The target is a transcriptional regulator of the AsnC family, from Bacillota.

Target sequence: MSCYFEIETKPDNLSQVTDILYKNDTVTQIYRVTGRDKLHVHAVASSSDEMELFLHNVIDTLPGIVSCSCNTILSRIKDIKGLRL
Starting binder, a minibinder of 89 residues: SSARARRIGEMAEAFVYIGRSILKELGGSDDEPFTFSNGVVANSKQDLLDWIIDQFEKIEDYLDAGDEDAAQAILDRVDQVMQELAARA

The two are predicted to dock like this:
């Protein structure tokens, strides 16, 4: 099970949030948007229960969060070949 | 291993969605070219997204053939492009 997050932080918290997510084994990919204090984050869990624990224990506790969106990739687009901007 | 292959496939799929999202965030012309430190070149935002999609498809082909090391090598190449792309936004 996999989820994609877009996380905006206060400027002072970007490095701290990055470090927290980087150290977490559920997180597979982090890309930092330096001009906006924003991260693109991918996480993979073995079950929906494990993903819920990750959301509750890690995501919901991140310091200095301005906004956070989460999308479950598994329920999304079936034809990547046709994907446009 | 099957767990490794599944993880590589999920990361490759995530590149497509994350790359598309970052490209939508970029300012500037849609037709401005990109050059990356690893030698990848794209002539437009759409050309870069098409390149990312092509890499995902190649990863899937290598995983189907059981060649996890080749799939990982492509994944690492795309990761470098993604890090540089995000830094431009």
């Amino acid at each position: 099970m996999s989820c994609y997050f877009e996380i905006e932080t206060k400027p002072d918290n970007l490095s701290q949030v990055t470090d927290i997510l980087y150290k977490n084994d559920t997180v597979t990919q982090i890309y930092r948007v330096t001009g906006r204090d924003k991260l693109h984050v991918h996480a993979v869990a073995s079950s929906s229960d494990e993903m819920e624990l990750f959301l509750h224990n890690v995501i919901d506790t991140l310091p200095g969060i301005v906004s956070c969106s989460c999308n479950t990739i598994l329920s999304r687009i079936k034809d990547i070949k046709g994907l446009r901007l | 291993s099957s767990a490794r292959a599944r993880r590589i496939g999920e990361m490759a799929e995530a590149f497509v969605y994350i790359g598309r999202s970052i490209l939508k965030e970029l300012g500037g012309s849609d037709d401005e070219p990109f050059t990356f430190s690893n030698g990848v070149v794209a002539n437009s935002k759409q050309d870069l997204l098409d390149w990312i999609i092509d890499q995902f498809e190649k990863i899937e082909d290598y995983l189907d053939a059981g060649d996890e090391d080749a799939a990982q090598a492509i994944l690492d190449r795309v990761d470098q492009v993604m890090q540089e792309l995000a830094a431009r936004a």

Everything here is computed: the structures are models, and each verdict is a structure model's own estimate of the interface, not a binding assay.

Should the triple mutant tyrosine 17 to tryptophan, leucine 49 to glutamate and alanine 87 to methionine be considered a gain-of-binding variant?
Result: No, it is predicted to lose binding, by a large margin, and the starting design stays the current lead. Tyr17, on the binder's first helix, packs on target Ile73, Ile77, Ile80 and Leu83. Leu49, on helix 2, covers target Arg84 and Leu85, while Ala87 only grazes Arg32 and Thr34. The mutant has no reliable docked position, so its new contacts can't be read. One likely factor is Glu49, which puts a charge where a greasy side chain met Leu85.

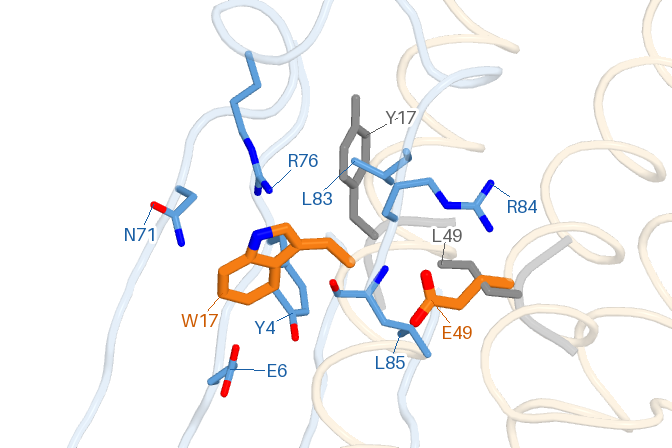
Tyrosine 17 to tryptophan and leucine 49 to glutamate, with the old side chains in gray, the new ones in orange and target residues, including Leu83, Arg84 and Leu85, in blue. Here and below, any dashes link polar atoms that lie close in one sampled model; a bond that most other predictions lack is treated as absent in the text.

Does the isoleucine 22 to arginine, glutamate 25 to lysine and phenylalanine 56 to histidine variant retain less affinity for the target than the current lead?
Result: Yes, it is predicted to retain far less, so the lead is unchanged. In the lead, Ile22 packs on target His40 and Phe56 on target Ile80. Glu25 forms salt bridges with target Arg36 and Lys38 and a hydrogen bond with His40, despite sitting near the like-charged Glu6. The model can't place this mutant with confidence. Lys25 probably hurts, since it turns attraction to Arg36 and Lys38 into repulsion.

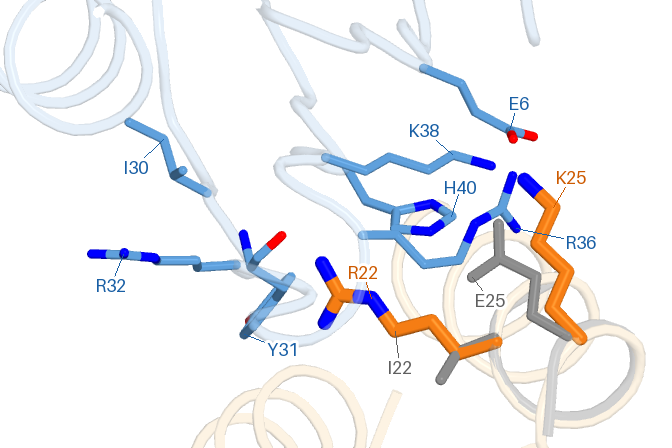
Isoleucine 22 to arginine and glutamate 25 to lysine, laid onto the lead's pose, near target Glu6, Arg36, Lys38 and His40.

Would you expect tyrosine 17 to tryptophan, serine 21 to asparagine and alanine 86 to tryptophan to destabilise the binder–target complex?
Result: Yes, the complex is predicted to be strongly destabilised, and the lead stands. Ser21, on helix 1, hydrogen-bonds to target Glu6, and Ala86, on helix 3, rests against target Tyr31. With all three mutations in place, the predicted docking is no longer dependable. Size may be part of the problem: tryptophan is far larger than the alanine that fits beside Tyr31. The three effects can't be separated.

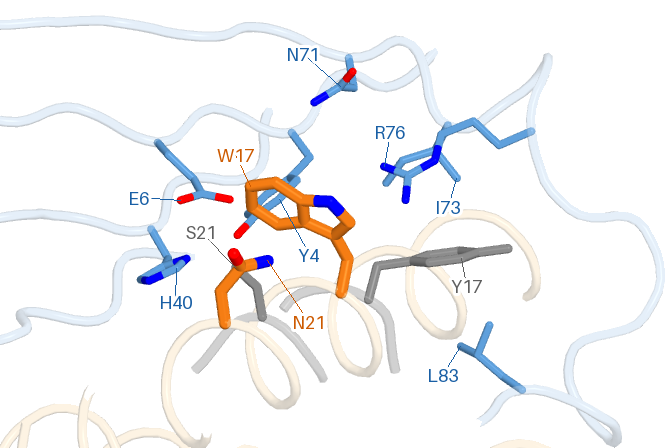
Tyrosine 17 to tryptophan and serine 21 to asparagine, laid onto the lead's pose, near target Tyr4, Glu6, Ile73 and Leu83.

Should serine 21 to lysine, methionine 82 to tryptophan and glutamine 83 to leucine together be considered a gain-of-binding variant?
Result: No, a large loss of binding is predicted, and none of the three is kept. Ser21 holds its hydrogen bond to target Glu6, while Met82 and Gln83 both lie against target Tyr31 from helix 3. The mutant yields no trustworthy interface to compare. Lysine's positive charge could in principle suit Glu6, so the lead's contacts don't explain why the drop is so large.

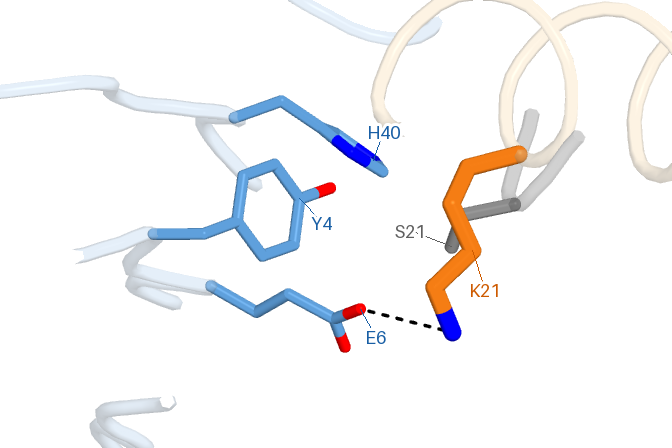
Serine 21 to lysine, near target Tyr4, Glu6 and His40.

Does the isoleucine 18 to glutamate, glutamate 25 to alanine and leucine 49 to glutamine variant retain less affinity for the target than the current lead?
Result: Yes, much less is predicted to remain, and the lead holds. Ile18 sits on helix 1 against target Tyr4, Tyr31 and His40. Glu25 supplies the salt bridges to Arg36 and Lys38, and Leu49 covers Arg84 and Leu85. The mutant's position on the target is too uncertain to interpret. A plausible contributor is Glu18, a charged group replacing a greasy one between two aromatic rings, though all three mutations remove something useful.

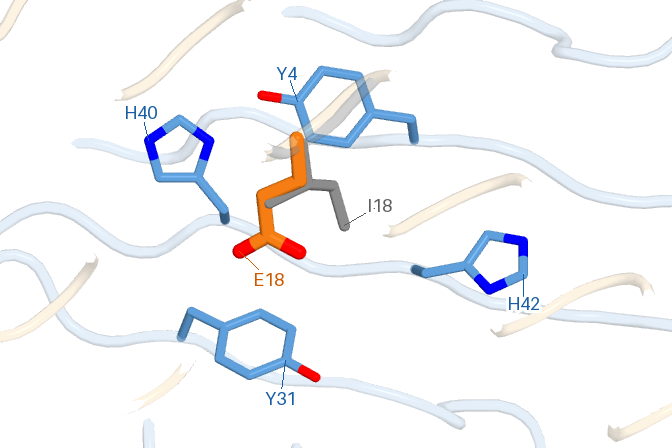
Isoleucine 18 to glutamate, laid onto the lead's pose, near target Tyr4, Tyr31, His40 and His42.

Would you expect glutamate 13 to lysine, leucine 49 to glutamine and alanine 86 to leucine to destabilise the complex?
Result: Yes, strong destabilisation is predicted, so the lead goes on unaltered. Glu13, on helix 1, packs on target Ile73 and Ile80 through the carbon part of its side chain. Leu49 and Ala86 contact Arg84 with Leu85, and Tyr31, respectively. No firm placement survives the changes. Gln49 is one suspect, being polar where leucine offered a greasy surface to Leu85, but nothing here isolates it.

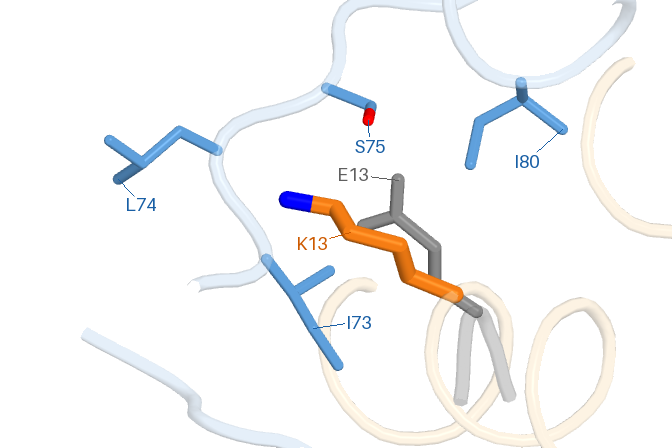
Glutamate 13 to lysine, near target Ile73, Leu74, Ser75 and Ile80.

Should arginine 7 to lysine, glutamine 46 to glycine and glutamine 83 to isoleucine together be considered a gain-of-binding variant?
Result: No, it is predicted to lose binding heavily, and the lead remains. Arg7, near the start of helix 1, makes only slight contact with target Asp25 and Thr28. Gln46, on helix 2, packs on Arg84, and its side chain hydrogen-bonds to the backbone of target Leu85. Gln83 packs on Tyr31. The mutant's pose is unreliable, but glycine has no side chain with which to keep the bond to Leu85, which probably costs something.

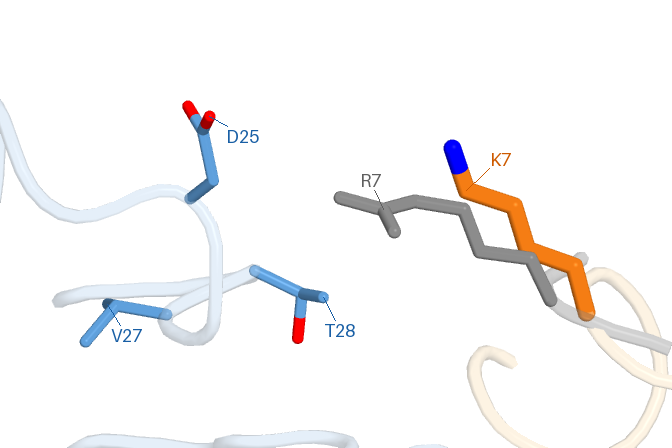
Arginine 7 to lysine, near target Asp25, Val27 and Thr28.

Does the phenylalanine 15 to histidine and isoleucine 22 to serine variant retain less affinity for the target than the current lead?
Result: Yes, it is predicted to retain far less, and neither mutation is adopted. Phe15 has only a marginal contact with target Gln29, whereas Ile22 packs on His40 from the middle of helix 1. The model loses its confident docking. Serine is smaller and more polar than isoleucine, so weaker packing on His40 is a reasonable inference, though His15 may contribute too.

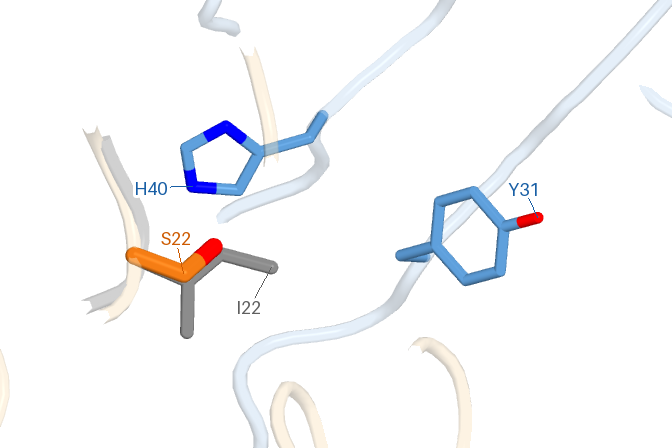
Isoleucine 22 to serine, laid onto the lead's pose, near target Tyr31 and His40.

Would you expect glutamate 13 to arginine, arginine 20 to isoleucine and glutamate 57 to phenylalanine to destabilise the complex?
Result: No, the complex is predicted to be stabilised, a plain gain, and this mutant becomes the current lead. Arg13 still packs on target Ile80, and its side chain now hydrogen-bonds to the backbone of Ser75. Ile20 gives up Arg20's bond to the backbone of Arg84 but keeps touching Leu83. Phe57, on helix 2, reaches Ile77 and Ile80 as well as Lys81, where Glu57 met only Lys81. Elsewhere, Tyr17 gains a hydrogen bond to Ser75, Arg7 gains one to the backbone of Asp25, and Glu10 loses its packing on Val44. The added contacts probably outweigh the losses, but credit belongs to the trio.

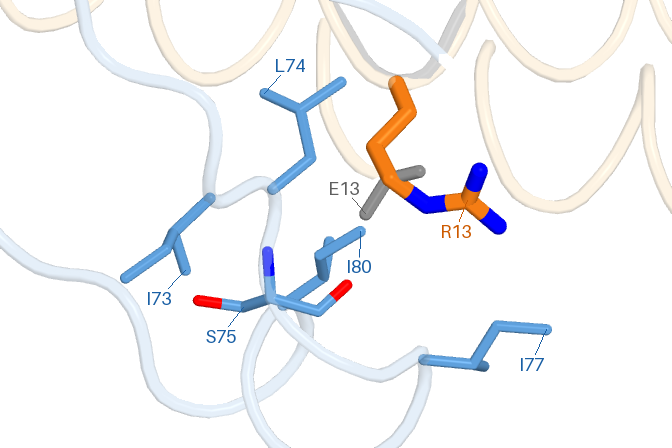
Glutamate 13 to arginine, near target Ile73, Leu74, Ser75, Ile77 and Ile80.

Should phenylalanine 15 to methionine, isoleucine 20 to alanine and arginine 88 to methionine together be considered a gain-of-binding variant?
Result: Yes, it is predicted to gain binding, again plainly, and all three mutations are carried forward. The contacts don't clearly say why. Met15 touches target Tyr31 less than Phe15 did, Ala20 still packs on Leu83, and residue 88 has no steady contact before or after. Lys24 now packs on Leu85 and Leu49 on Leu83, while Arg7 loses its bond to the backbone of Asp25 and Glu25 its bond to His40.

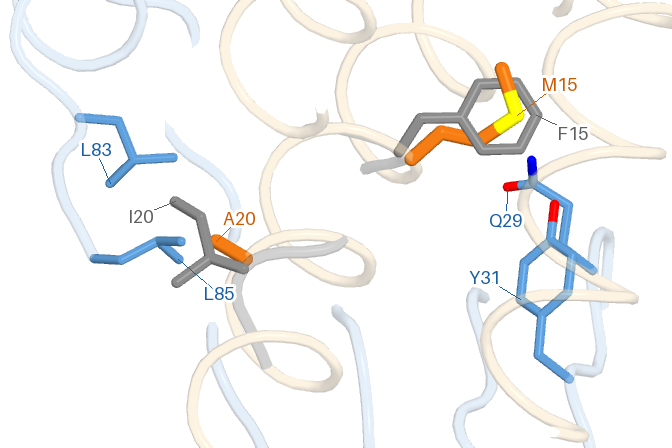
Phenylalanine 15 to methionine and isoleucine 20 to alanine, near target Gln29, Tyr31, Leu83 and Leu85.

Does the leucine 49 to arginine, phenylalanine 56 to tryptophan and alanine 89 to glutamine variant retain less affinity for the target than the current lead?
Result: Yes, it is predicted to retain less, a plain drop, and the lead is kept. Here the interface can still be read. Trp56 keeps Ile80 and adds Lys81, and Gln89 now packs on Val33. But Arg49 has no steady contact where Leu49 covered Leu83, Arg84 and Leu85. Leu23 and Lys24 also come away from Leu85, and Glu25 loses its salt bridge with Arg36. Like charge between Arg49 and target Arg84 may be one cause.

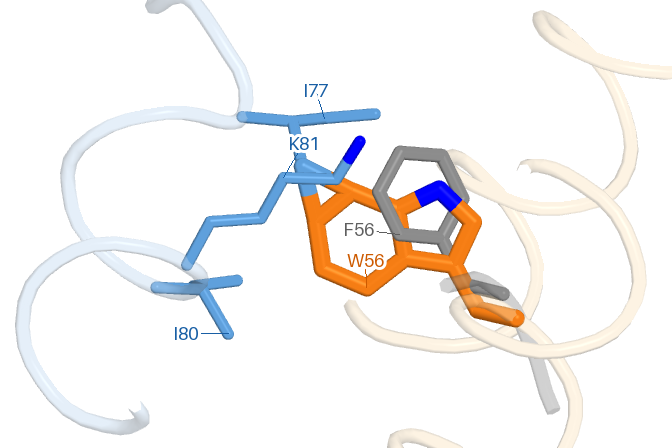
Phenylalanine 56 to tryptophan, near target Ile77, Ile80 and Lys81.

Would you expect valine 41 to threonine and lysine 58 to glutamate to destabilise the complex?
Result: No, stability is predicted to stay about the same, and the lead isn't replaced. Val41 sits on a strand of the binder and Lys58 on helix 2. Neither has a steady contact with the target, before or after mutation, which probably explains the small effect.

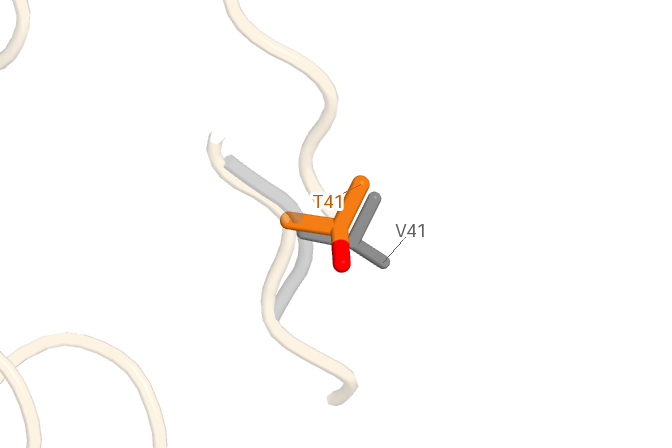
Valine 41 to threonine, with no target residue close enough to be drawn.

Should arginine 7 to histidine, arginine 13 to tyrosine and glutamate 25 to valine together be considered a gain-of-binding variant?
Result: No, a large loss of binding is predicted, and the lead is retained. In the lead, Arg13 packs on target Ile73 and Ile80, Arg7 lightly touches Asp25 and Thr28, and Glu25 bridges to Arg36 and Lys38. The mutant's docking can't be trusted. Valine carries no charge, so it can't replace those salt bridges, a likely part of the loss.

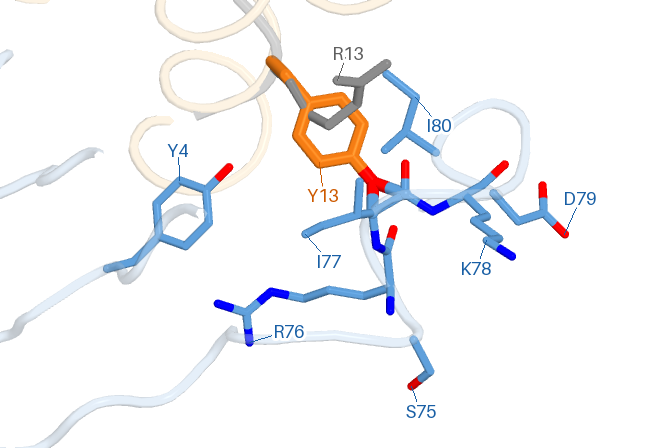
Arginine 13 to tyrosine, near target Tyr4, Ser75, Ile77 and Ile80.

Does the arginine 7 to valine and methionine 11 to tyrosine variant retain less affinity for the target than the current lead?
Result: Yes, far less is predicted to be retained, and the lead is untouched. Met11, on helix 1, packs on target Thr28 and Gln29, and its backbone hydrogen-bonds to Gln29. After the double mutation the model offers no secure pose. Val7 gives up a positive charge near target Asp25, which may matter, but that contact was slight, so the contacts alone don't account for so large a fall.

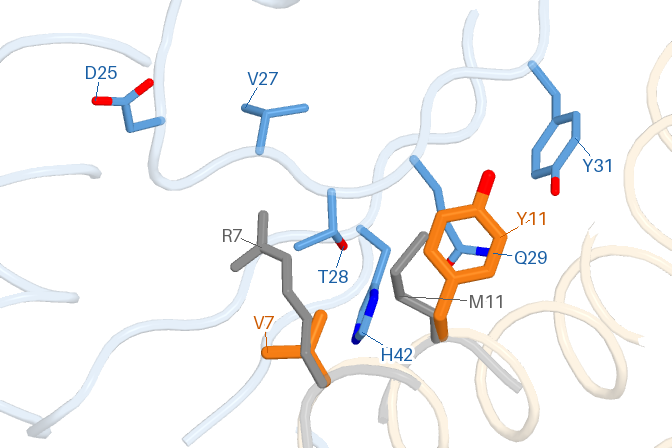
Arginine 7 to valine and methionine 11 to tyrosine, near target Asp25, Thr28, Gln29 and Tyr31.

Would you expect arginine 7 to aspartate and alanine 86 to glutamine to destabilise the complex?
Result: Yes, the complex is predicted to be strongly destabilised, and the lead survives. Arg7 lies near target Asp25, and Ala86 packs on Tyr31. No dependable arrangement remains to inspect. Asp7 would bring a negative charge towards the negative Asp25, a probable penalty, while the longer Gln86 may also crowd Tyr31.

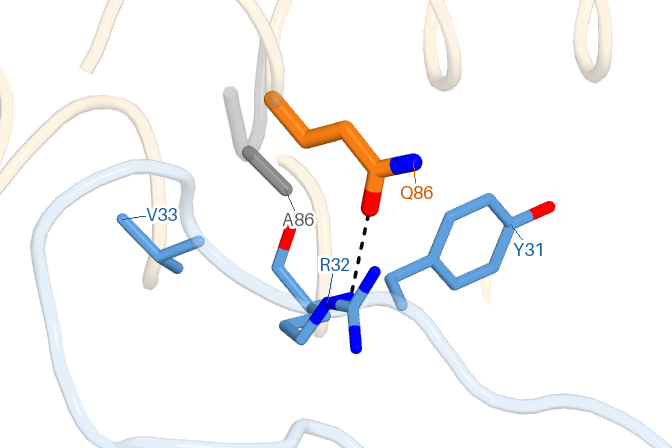
Alanine 86 to glutamine, near target Tyr31, Arg32 and Val33.

Should lysine 24 to arginine and phenylalanine 57 to glutamate together be considered a gain-of-binding variant?
Result: Yes, it is predicted to gain binding, a plain improvement, and the double mutant becomes the current lead. Lys24 packed on target Leu85; the side chain of Arg24 instead hydrogen-bonds to the backbone of Arg84. Position 57 returns to its original glutamate, giving up Ile77 and Ile80 but keeping Lys81, whose opposite charge may suit it. Glu25 also regains its bond to His40. The two mutations aren't tested apart.

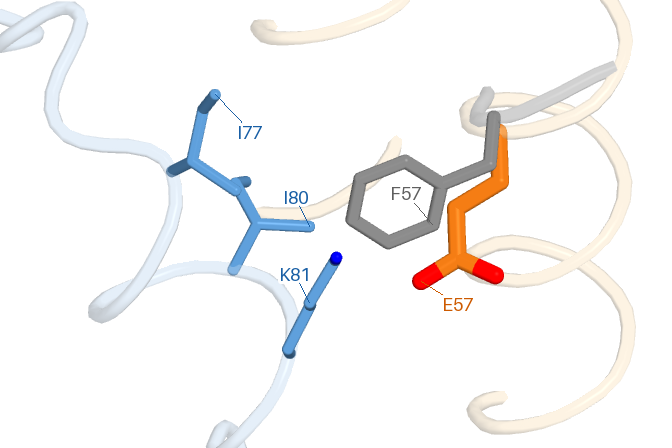
Phenylalanine 57 to glutamate, near target Ile77, Ile80 and Lys81.

Does the methionine 11 to leucine, alanine 14 to serine and alanine 86 to proline variant retain less affinity for the target than the current lead?
Result: Yes, it is predicted to retain much less, and the lead is unchanged. Met11 serves Thr28 and Gln29, Ala14 packs on target His42, and Ala86 on Tyr31. The mutant has no confident placement. Proline tends to disrupt helices, so Pro86 on helix 3 is a reasonable suspect, but the milder-looking changes on helix 1 can't be cleared.

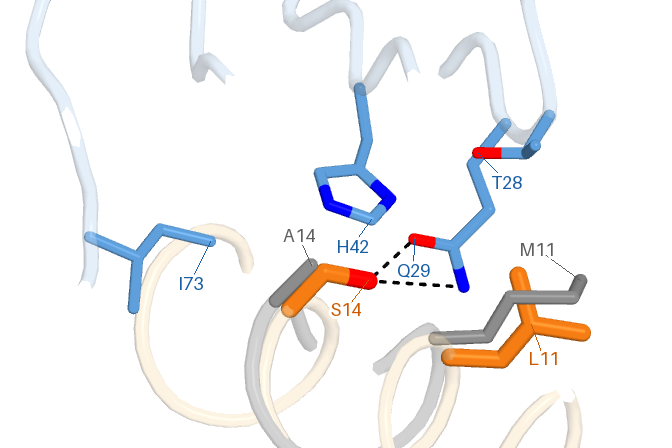
Methionine 11 to leucine and alanine 14 to serine, near target Thr28, Gln29, His42 and Ile73.

Would you expect arginine 13 to lysine, glutamate 25 to lysine and glutamate 57 to leucine to destabilise the complex?
Result: Yes, strong destabilisation is predicted, and the lead keeps its place. Lys13 still packs on target Ile73 and Ile80 but leaves Ser75. Leu57 still packs on Lys81, Phe56 gains Ile77, and Glu10 loses Val44. The clearest change is at position 25: Lys25 pairs with Glu6 but loses the salt bridges to Arg36 and Lys38 and the bond to His40. Its like charge beside Lys38 probably weighs heavily.

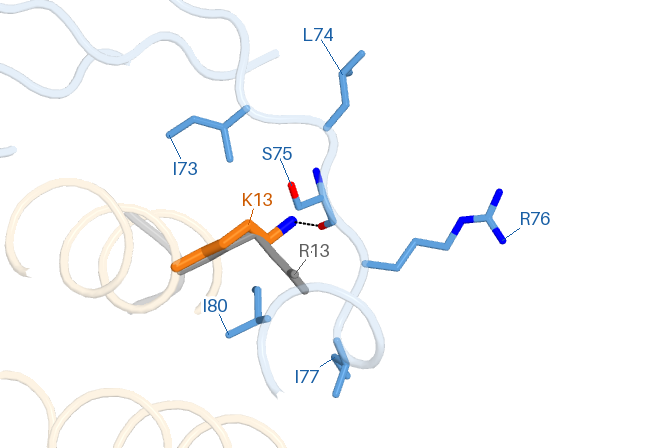
Arginine 13 to lysine, near target Ile73, Ser75, Ile77 and Ile80.

The best design overall is therefore the arginine 24 and glutamate 57 mutant. It differs from the start by glutamate 13 to arginine, phenylalanine 15 to methionine, arginine 20 to alanine, lysine 24 to arginine and arginine 88 to methionine, and is predicted to bind far better.

Final binder sequence: SSARARRIGEMARAMVYIGASILRELGGSDDEPFTFSNGVVANSKQDLLDWIIDQFEKIEDYLDAGDEDAAQAILDRVDQVMQELAAMA

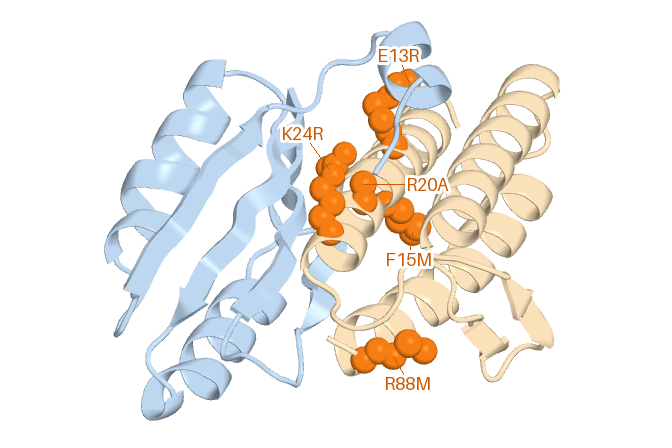
The whole final complex, with the target in pale blue, the binder in pale orange and the side chains that differ from the start as orange spheres.

What does this target want from a binder? The predictions favor a first helix with a mostly greasy face: Tyr17 against Ile73, Ile80 and Leu83, Ile18 between Tyr4, Tyr31 and His40, and Ile22 on His40. Small Ala14 and flexible Met11 fit beside them. Position 25 favors a negative side chain facing Arg36 and Lys38; lysine, alanine and valine there all came in mutants that fell far. Position 13 looks best as arginine, though lysine and tyrosine were only tried in company.

At the target's Leu83 to Leu85 stretch, the predictions favor greasy Leu49, with Gln46 and Arg24 bonding to the backbone. Glutamate, glutamine and arginine at position 49 all came in losing sets. Around Tyr31, they favor keeping Ala86 small, next to Asp79, Met82 and Gln83. Position 20 doesn't need its original arginine, and position 57 is less clear, since both glutamate and phenylalanine appeared in gains. Things to avoid are positive charge at position 25, charged or polar replacements for the greasy contacts, and bulk or proline at position 86. Most mutations were tested together, so these are leanings rather than proven single effects.